The target is a transcriptional regulator from Snodgrassella, or possibly one domain of it. The binder is a 122-residue nanobody, numbered sequentially along its chain rather than by an antibody scheme.

Target sequence: MNIYIQKAIKKVGSQAKLARKLKISKGAVSSWLRGINNVPPKKALEIEKLTNISAISIVFPDRENKNDNPSKPDFE

Starting nanobody: QVQLQESGGGSVQAGGSLTLSCAASGYGFRREVAGWFRQAPGKENEGVAAIDISDGFATYADSVKGRFTISRDNAKDTVYLRMNSLKPEDTAIYYCASAVIDLSTGKRYQYWGQGTQVTVSS

A model of the two together, with the target as the first chain:
């Protein structure tokens, strides 16, 4: 789950409201929230302008399920 | 598996320039997004820049806007960070990252490099 998309949804009010402000489908927002699709940097910047949540954090959320990659630095 | 190799770090005087490179290697993946992060001693890591591999759209942290440029060369599977007008505050270990899709499973993963040191002296 992309916790920064979850925070953005909470700040705007709903998945539907965020989708409308971004002029995309609610399904696209759901796919980002569930981690099914990566957030494009252009859309991440639009979200940052709406919410003050870092676009770079949105495109690179900390995902605990990146299991056997020992090269990951701990950034939290 | 994907492996990321940073290069181009080093020491420069304030006002100087450096270009970092991040070469991706491995098989069975497609890169979707690449980015750079940095961590200075005693500080939390900071996102610096990110780029959409397909269309080249880039976004930047406020602290580096106008001074840093992220770019990519898809033929070489390489991402660059051109750093101009460097300040002592830019001193950090710089890490590249890639968000990819594994072509065999359709699952998405993030990979990180080992880091390269940039030191800017006044």
């Amino acid at each position: 789950m992309n916790i920064y998309i979850q925070k953005a949804i909470k700040k705007v009010g709903s998945q539907a409201k965020l989708a409308r402000k971004l002029k995309i489908s609610k399904g696209a927002v759901s796919s980002w929230l569930r981690g099914i699709n990566n957030v494009p940097p252009k859309k991440a910047l639009e979200i940052e302008k709406l919410t003050n949540i870092s676009a770079i954090s949105i495109v690179f959320p900390d995902r605990e399920n990146k299991n056997d990659n020992p090269s990951k630095p701990d950034f939290e | 598996q994907v492996q990321l190799q940073e290069s181009g770090g080093g020491s420069v005087q304030a006002g100087g320039s450096l270009t970092l490179s991040c070469a991706a290697s491995g098989y069975g993946f497609r890169r979707e997004v690449a980015g750079w992060f940095r961590q200075a001693p005693g500080k939390e890591n900071e996102g610096v820049a990110a780029i959409d591999i397909s269309d080249g759209f880039a976004t930047y942290a406020d602290s580096v806007k106008g001074r840093f440029t992220i770019s990519r060369d898809n033929a070489k599977d390489t991402v660059y960070l051109r750093m101009n007008s460097l300040k002592p505050e830019d001193t950090a270990i710089y890490y590249c990252a890639s968000a990819v899709i594994d072509l065999s499973t359709g699952k998405r993963y993030q990979y990180w490099g080992q880091g390269t040191q940039v030191t800017v002296s006044s």

The target's site combines helix residues, including Pro41, Lys42, Leu45, Ile56 and Val59, with loops carrying Asn38, Phe60 and the tail around Phe75. All structures and binding outcomes here are computed predictions, not measurements. Each round makes replacements in the incumbent, the best nanobody so far, and is compared with it.

## Round 1: A hydroxyl in CDR3

What does changing tyrosine 111 to phenylalanine do? It is predicted to strengthen binding, and the variant becomes the incumbent. The tyrosine only grazes the target's Asn69 and the phenylalanine has no consistent contact, so the contacts don't explain the gain.

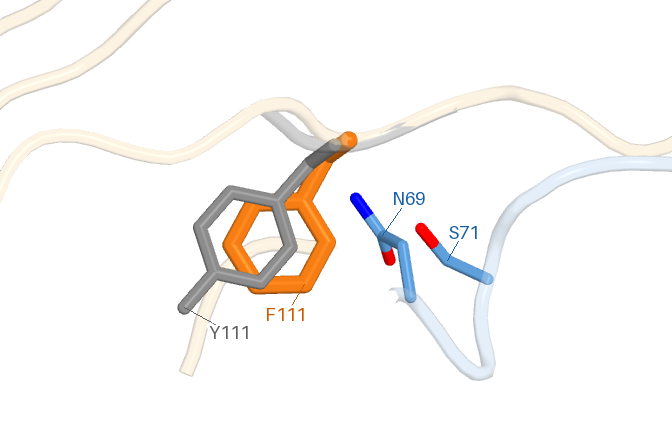
Tyrosine 111 to phenylalanine near target Asn69 and Ser71, with the old side chain gray, the new one orange and target residues blue. Each close-up shows one of several predicted models, with close polar atoms joined by dashes; a bond that most other predictions lack is treated as absent in the text.

## Round 2: CDR2 and CDR3 together

How about aspartate 52 to leucine, threonine 59 to glutamine and arginine 108 to glutamine? The predicted effect is strongly negative. Originally, Asp52 rests on the target's Pro41, Thr59 skims the helices, and Arg108 lies against target Asn37 and Asn38. The variant has no reliable pose, so its contacts cannot be read.

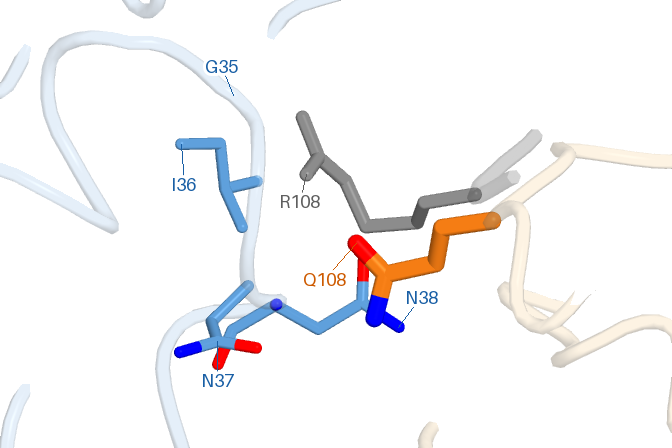
Arginine 108 to glutamine, laid onto the earlier pose, beside target Asn37 and Asn38.

## Round 3: Larger side chains

Can the interface take valine 33 to isoleucine, alanine 34 to threonine and aspartate 52 to tyrosine? This set is expected to hurt badly. Val33 touches the target's Pro41, Val59 and Phe60, whereas isoleucine keeps only Phe60. Tyr52 reaches Pro41 and Val59 and hydrogen-bonds to the target's Val39 backbone, but the pose shifts and the binder's Arg108 loses its packing. Crowding is a plausible cause.

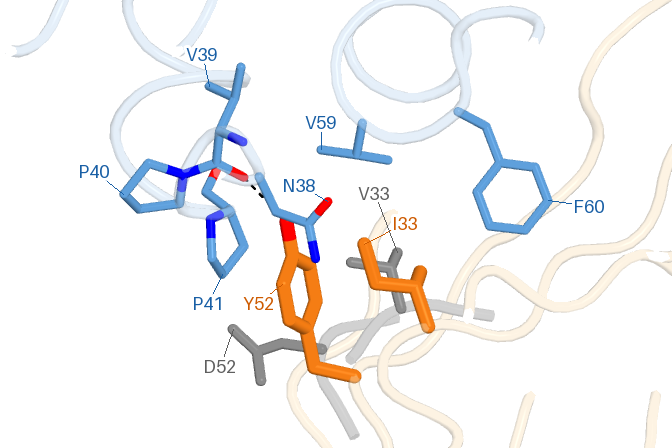
Valine 33 to isoleucine and aspartate 52 to tyrosine around target Val39, Pro41, Val59 and Phe60.

## Round 4: A branched chain and a charge

What follows from phenylalanine 57 to isoleucine, alanine 99 to arginine and phenylalanine 111 to tyrosine? The variant is predicted to bind far more weakly. Arg99 adds a hydrogen bond to the target's Asn38, packing on Phe60 and a salt bridge with Asp62. However, the binder's Phe57 spans target Pro41, Lys42 and Leu45, and isoleucine retains only Lys42. That loss may outweigh the additions.

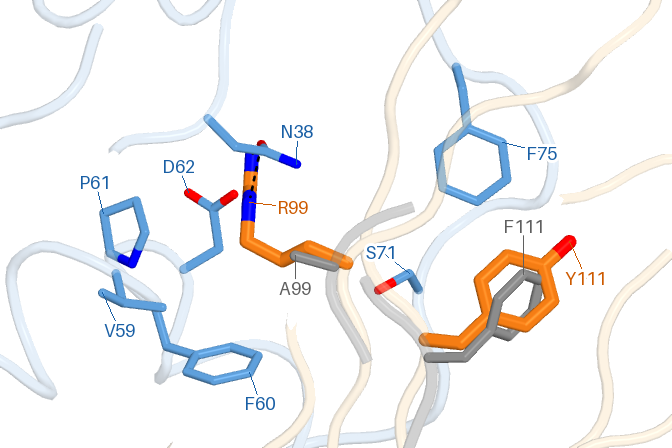
Alanine 99 to arginine and phenylalanine 111 to tyrosine, with target Asn38, Phe60, Asp62 and Ser71.

## Round 5: CDR1 and an aromatic swap

What about glutamate 32 to threonine, alanine 34 to phenylalanine and phenylalanine 57 to tyrosine? Together they are predicted to be very harmful. Tyr57 preserves the old ring's contacts, and position 34 still only brushes the target's Phe60. The visible loss is Glu32's hydrogen bond to target Asn38, which the shorter threonine scarcely reaches, though any of the three could contribute.

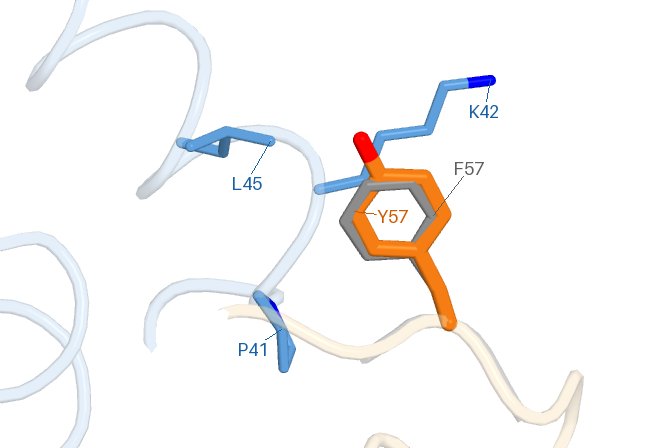
Phenylalanine 57 to tyrosine against target Pro41, Lys42 and Leu45.

## Round 6: Moving an acid

How do glutamate 32 to glutamine, valine 33 to methionine and phenylalanine 57 to aspartate fare? They are predicted to weaken binding sharply. Gln32 keeps the hydrogen bond to target Asn38. Met33 spreads along target residues 38 to 41 but leaves Phe60, while Asp57 touches only Lys42. A small, charged group is probably poor cover for the target's nonpolar Pro41 and Leu45.

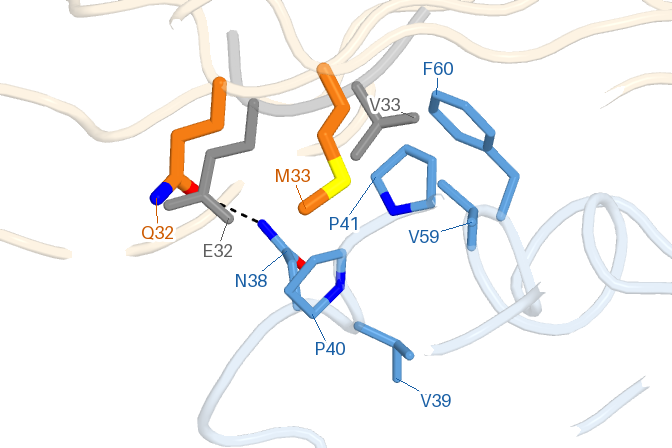
Valine 33 to methionine and glutamate 32 to glutamine near target Asn38, Pro41, Val59 and Phe60.

## Round 7: Two long polar residues

Is there room for threonine 59 to arginine and alanine 97 to glutamine? The pair is expected to hurt a great deal. The nanobody adopts a different pose, with Arg59 moving from the target's helices to its Phe60, Pro61 and Asp62. Position 97 trades Phe60 for hydrogen bonds that include target Glu48 and Ser54. These new bonds apparently cannot make up for the original fit.

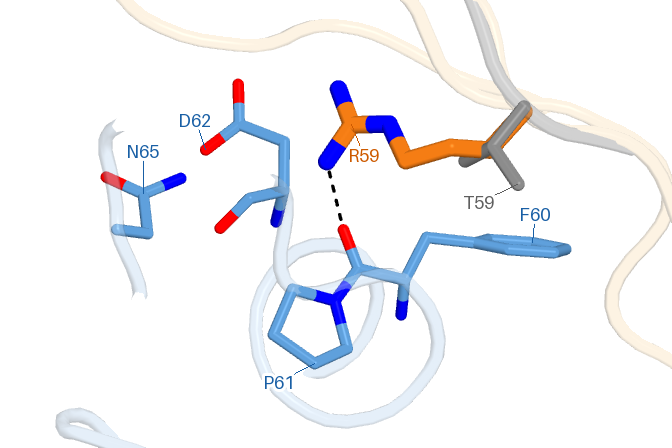
Threonine 59 to arginine near target Phe60, Pro61 and Asp62, with the old binder laid onto the new pose.

## Round 8: Three small residues

What happens with glycine 35 to aspartate, alanine 97 to leucine and alanine 99 to histidine? The predicted effect is heavily negative. Gly35 and Ala97 border the target's Phe60, and Ala99 meets its Asn38. Enlarging all three may overfill that space, but no dependable pose emerges to show it.

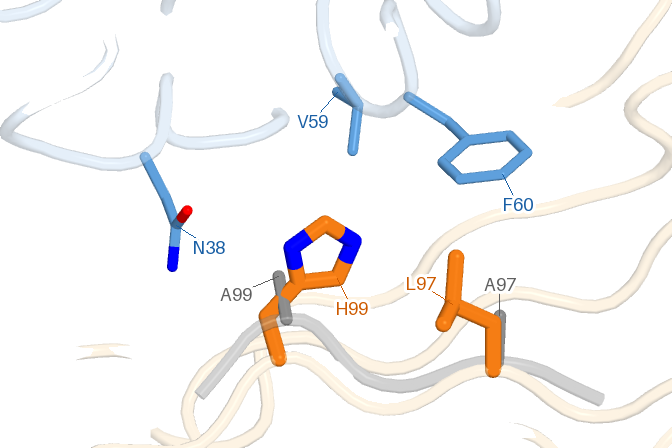
Alanine 99 to histidine and alanine 97 to leucine, with target Asn38, Val59 and Phe60.

## Round 9: Along CDR3

What comes of alanine 99 to lysine, isoleucine 101 to leucine and glutamine 110 to glutamate? The variant is predicted to bind more tightly and becomes the incumbent. Lys99 keeps alanine's contact with target Asn38, adds Phe60 and hydrogen-bonds to the target's Val59 backbone. Glu110 stays on Phe60, position 101 still has no lasting contact, and the binder's Arg108 loses its packing. Lysine's nonpolar stem and charged tip seem well suited here, although the three replacements share the credit.

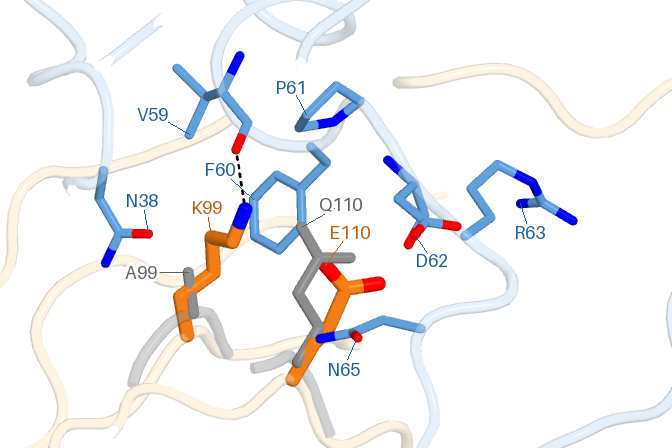
Glutamine 110 to glutamate and alanine 99 to lysine around target Asn38, Val59 and Phe60.

## Round 10: Three rings

Do valine 33 to tyrosine, alanine 34 to proline and phenylalanine 57 to tyrosine suit the site? They are predicted to weaken binding greatly. Tyr33 lies along target residues 38 to 41, giving up Val59 and Phe60, and Tyr57 loses the target's Pro41. Pro34 remains marginal at the interface, though proline could strain the binder's backbone.

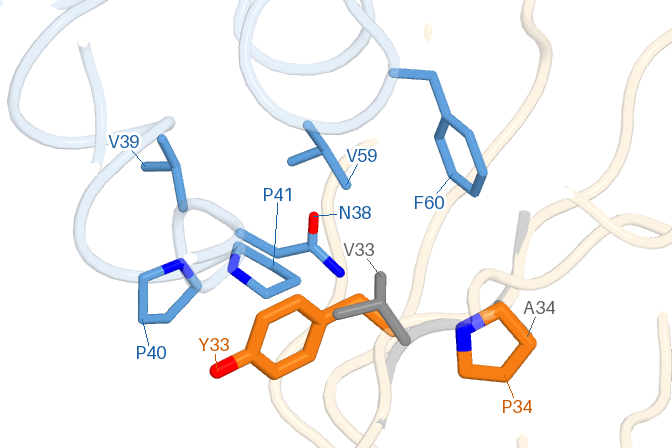
Valine 33 to tyrosine and alanine 34 to proline near target Asn38, Pro41, Val59 and Phe60.

## Round 11: All three CDRs

And valine 33 to leucine, phenylalanine 57 to arginine and glutamate 110 to tryptophan? This combination is predicted to be severely harmful. It alters two binder residues touching the target's Phe60 and the ring covering its Leu45. With no trustworthy pose, the damage cannot be traced further.

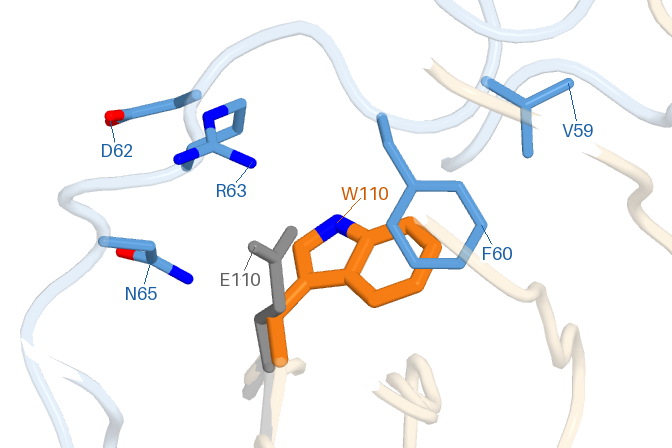
Glutamate 110 to tryptophan, laid onto the earlier pose, near target Phe60, Asp62 and Arg63.

## Round 12: Two polar groups

What is the effect of aspartate 52 to leucine with tyrosine 109 to phenylalanine? Binding is predicted to be much weaker. Leu52 adds the target's Pro40 to the existing Pro41 contact, but the pose shifts; position 109 has no stable contact either way. Both leucine and tyrosine at 52 have now accompanied a displaced binder, suggesting that the smaller aspartate fits better.

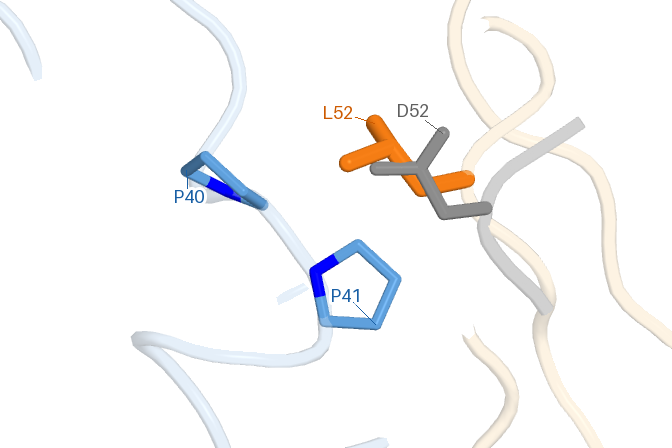
Aspartate 52 to leucine beside target Pro40 and Pro41.

## Round 13: Aromatic or aliphatic

What does phenylalanine 57 to leucine do alone? It is expected to hurt substantially. Leucine keeps the target's Lys42 but loses Pro41 and Leu45, and the binder's Thr59 picking up Leu45 does not compensate. This isolated replacement suggests that hydrophobicity is not enough: the position seems to need phenylalanine's broad, flat surface.

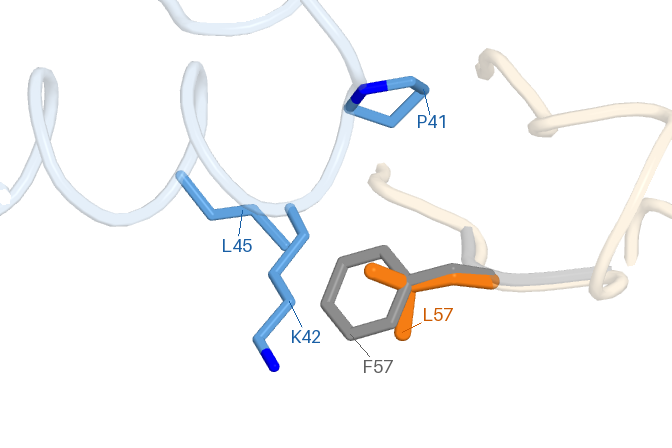
Phenylalanine 57 to leucine, with target Pro41, Lys42 and Leu45.

## Round 14: Around the target's Phe60

How does the design respond to glycine 35 to glutamate, alanine 97 to isoleucine and glutamate 110 to asparagine? The predicted effect is markedly negative. All three new residues touch target Phe60; Glu35 also forms a salt bridge with target Arg63, and Asn110 hydrogen-bonds to target Asp62. But the binder's framework Phe37 loses both Ile56 and Phe60, so the added bulk may displace better packing.

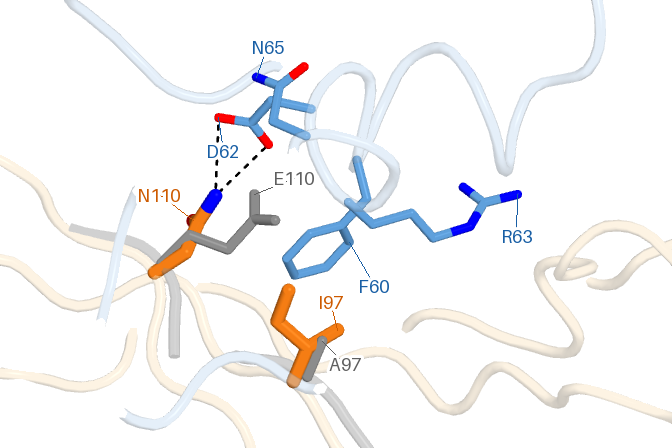
Glutamate 110 to asparagine and alanine 97 to isoleucine near target Phe60, Asp62 and Arg63.

## Round 15: CDR1 and CDR3 together

Where do valine 33 to methionine, alanine 97 to valine and arginine 108 to histidine lead? The variant is predicted to bind much more weakly. The pose shifts: Met33 and Val97 leave the target's Phe60 for its helices, and His108 lands on target Lys49. The binder's Glu32 loses its bond to Asn38, while Phe57 loses Pro41 and Lys42.

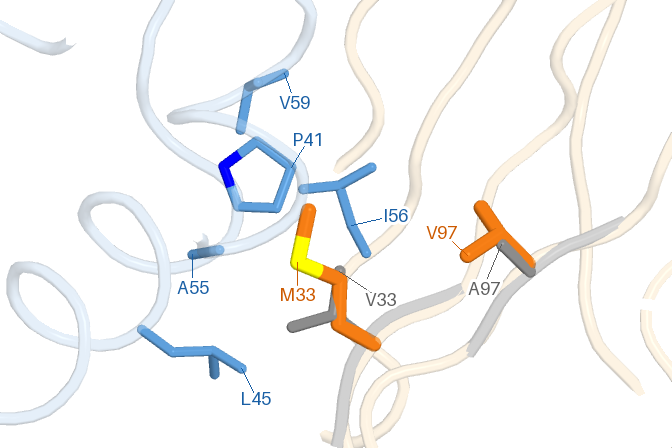
Valine 33 to methionine and alanine 97 to valine near target Pro41, Leu45 and Ile56, with the old binder laid onto the new pose.

## Round 16: A methyl and a hydroxyl

What do alanine 50 to valine and phenylalanine 111 to tyrosine bring? They are expected to help, and both are kept. Ala50, in CDR2, hardly reaches the target's Ile56 and Phe60, whereas valine packs against both, plus Pro41 and Val59. Tyr111 merely grazes target Ser71. Valine filling a hydrophobic gap is the likelier explanation, though it is not tested alone.

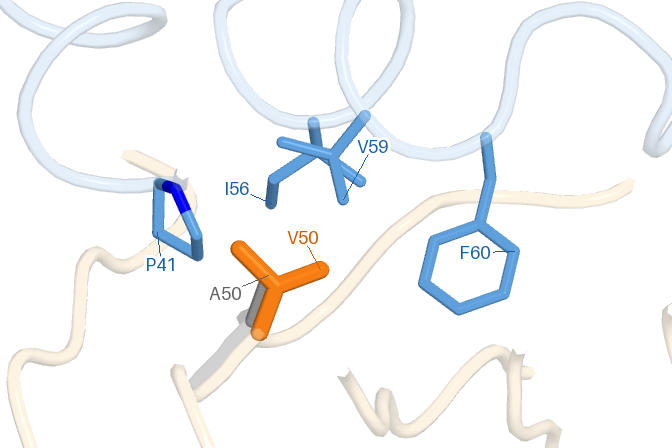
Alanine 50 to valine among target Pro41, Ile56, Val59 and Phe60.

## What the target wants

The round 16 design is the best overall, predicted to bind far more tightly than the start. It carries Val50, Lys99, Leu101 and Glu110, with position 111 back to tyrosine.

Final nanobody: QVQLQESGGGSVQAGGSLTLSCAASGYGFRREVAGWFRQAPGKENEGVAVIDISDGFATYADSVKGRFTISRDNAKDTVYLRMNSLKPEDTAIYYCASKVLDLSTGKRYEYWGQGTQVTVSS

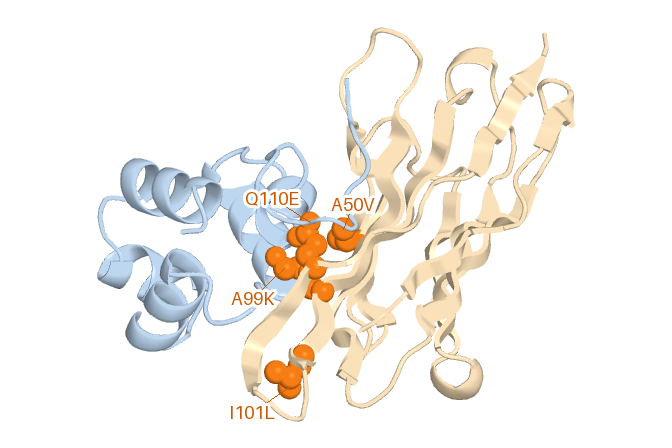
The final complex, with the target pale blue, the binder pale orange and side chains that differ from the start as orange spheres.

The predictions favor close, nonpolar cover for the target's Pro41, Ile56, Val59 and Phe60, supplied by the binder's Val33, Val50, Ala97 and Phe37. They favor phenylalanine at 57 across target Pro41, Lys42 and Leu45. The binder's framework aromatics Tyr95 and Trp112, never varied here, hold the target's tail at Pro73 and Phe75.

Polar partners complete the modelled interface: binder Glu32 bonds to target Asn38, Arg108 to Asn37 and Lys99 to the Val59 backbone, while Glu110 pairs with Lys72.

The predictions disfavor giving up phenylalanine at 57 or enlarging binder positions 33, 34, 35, 52 and 97, although those enlargements are only tested in combinations. New hydrogen bonds and salt bridges do not rescue variants that lose the central packing or shift the pose.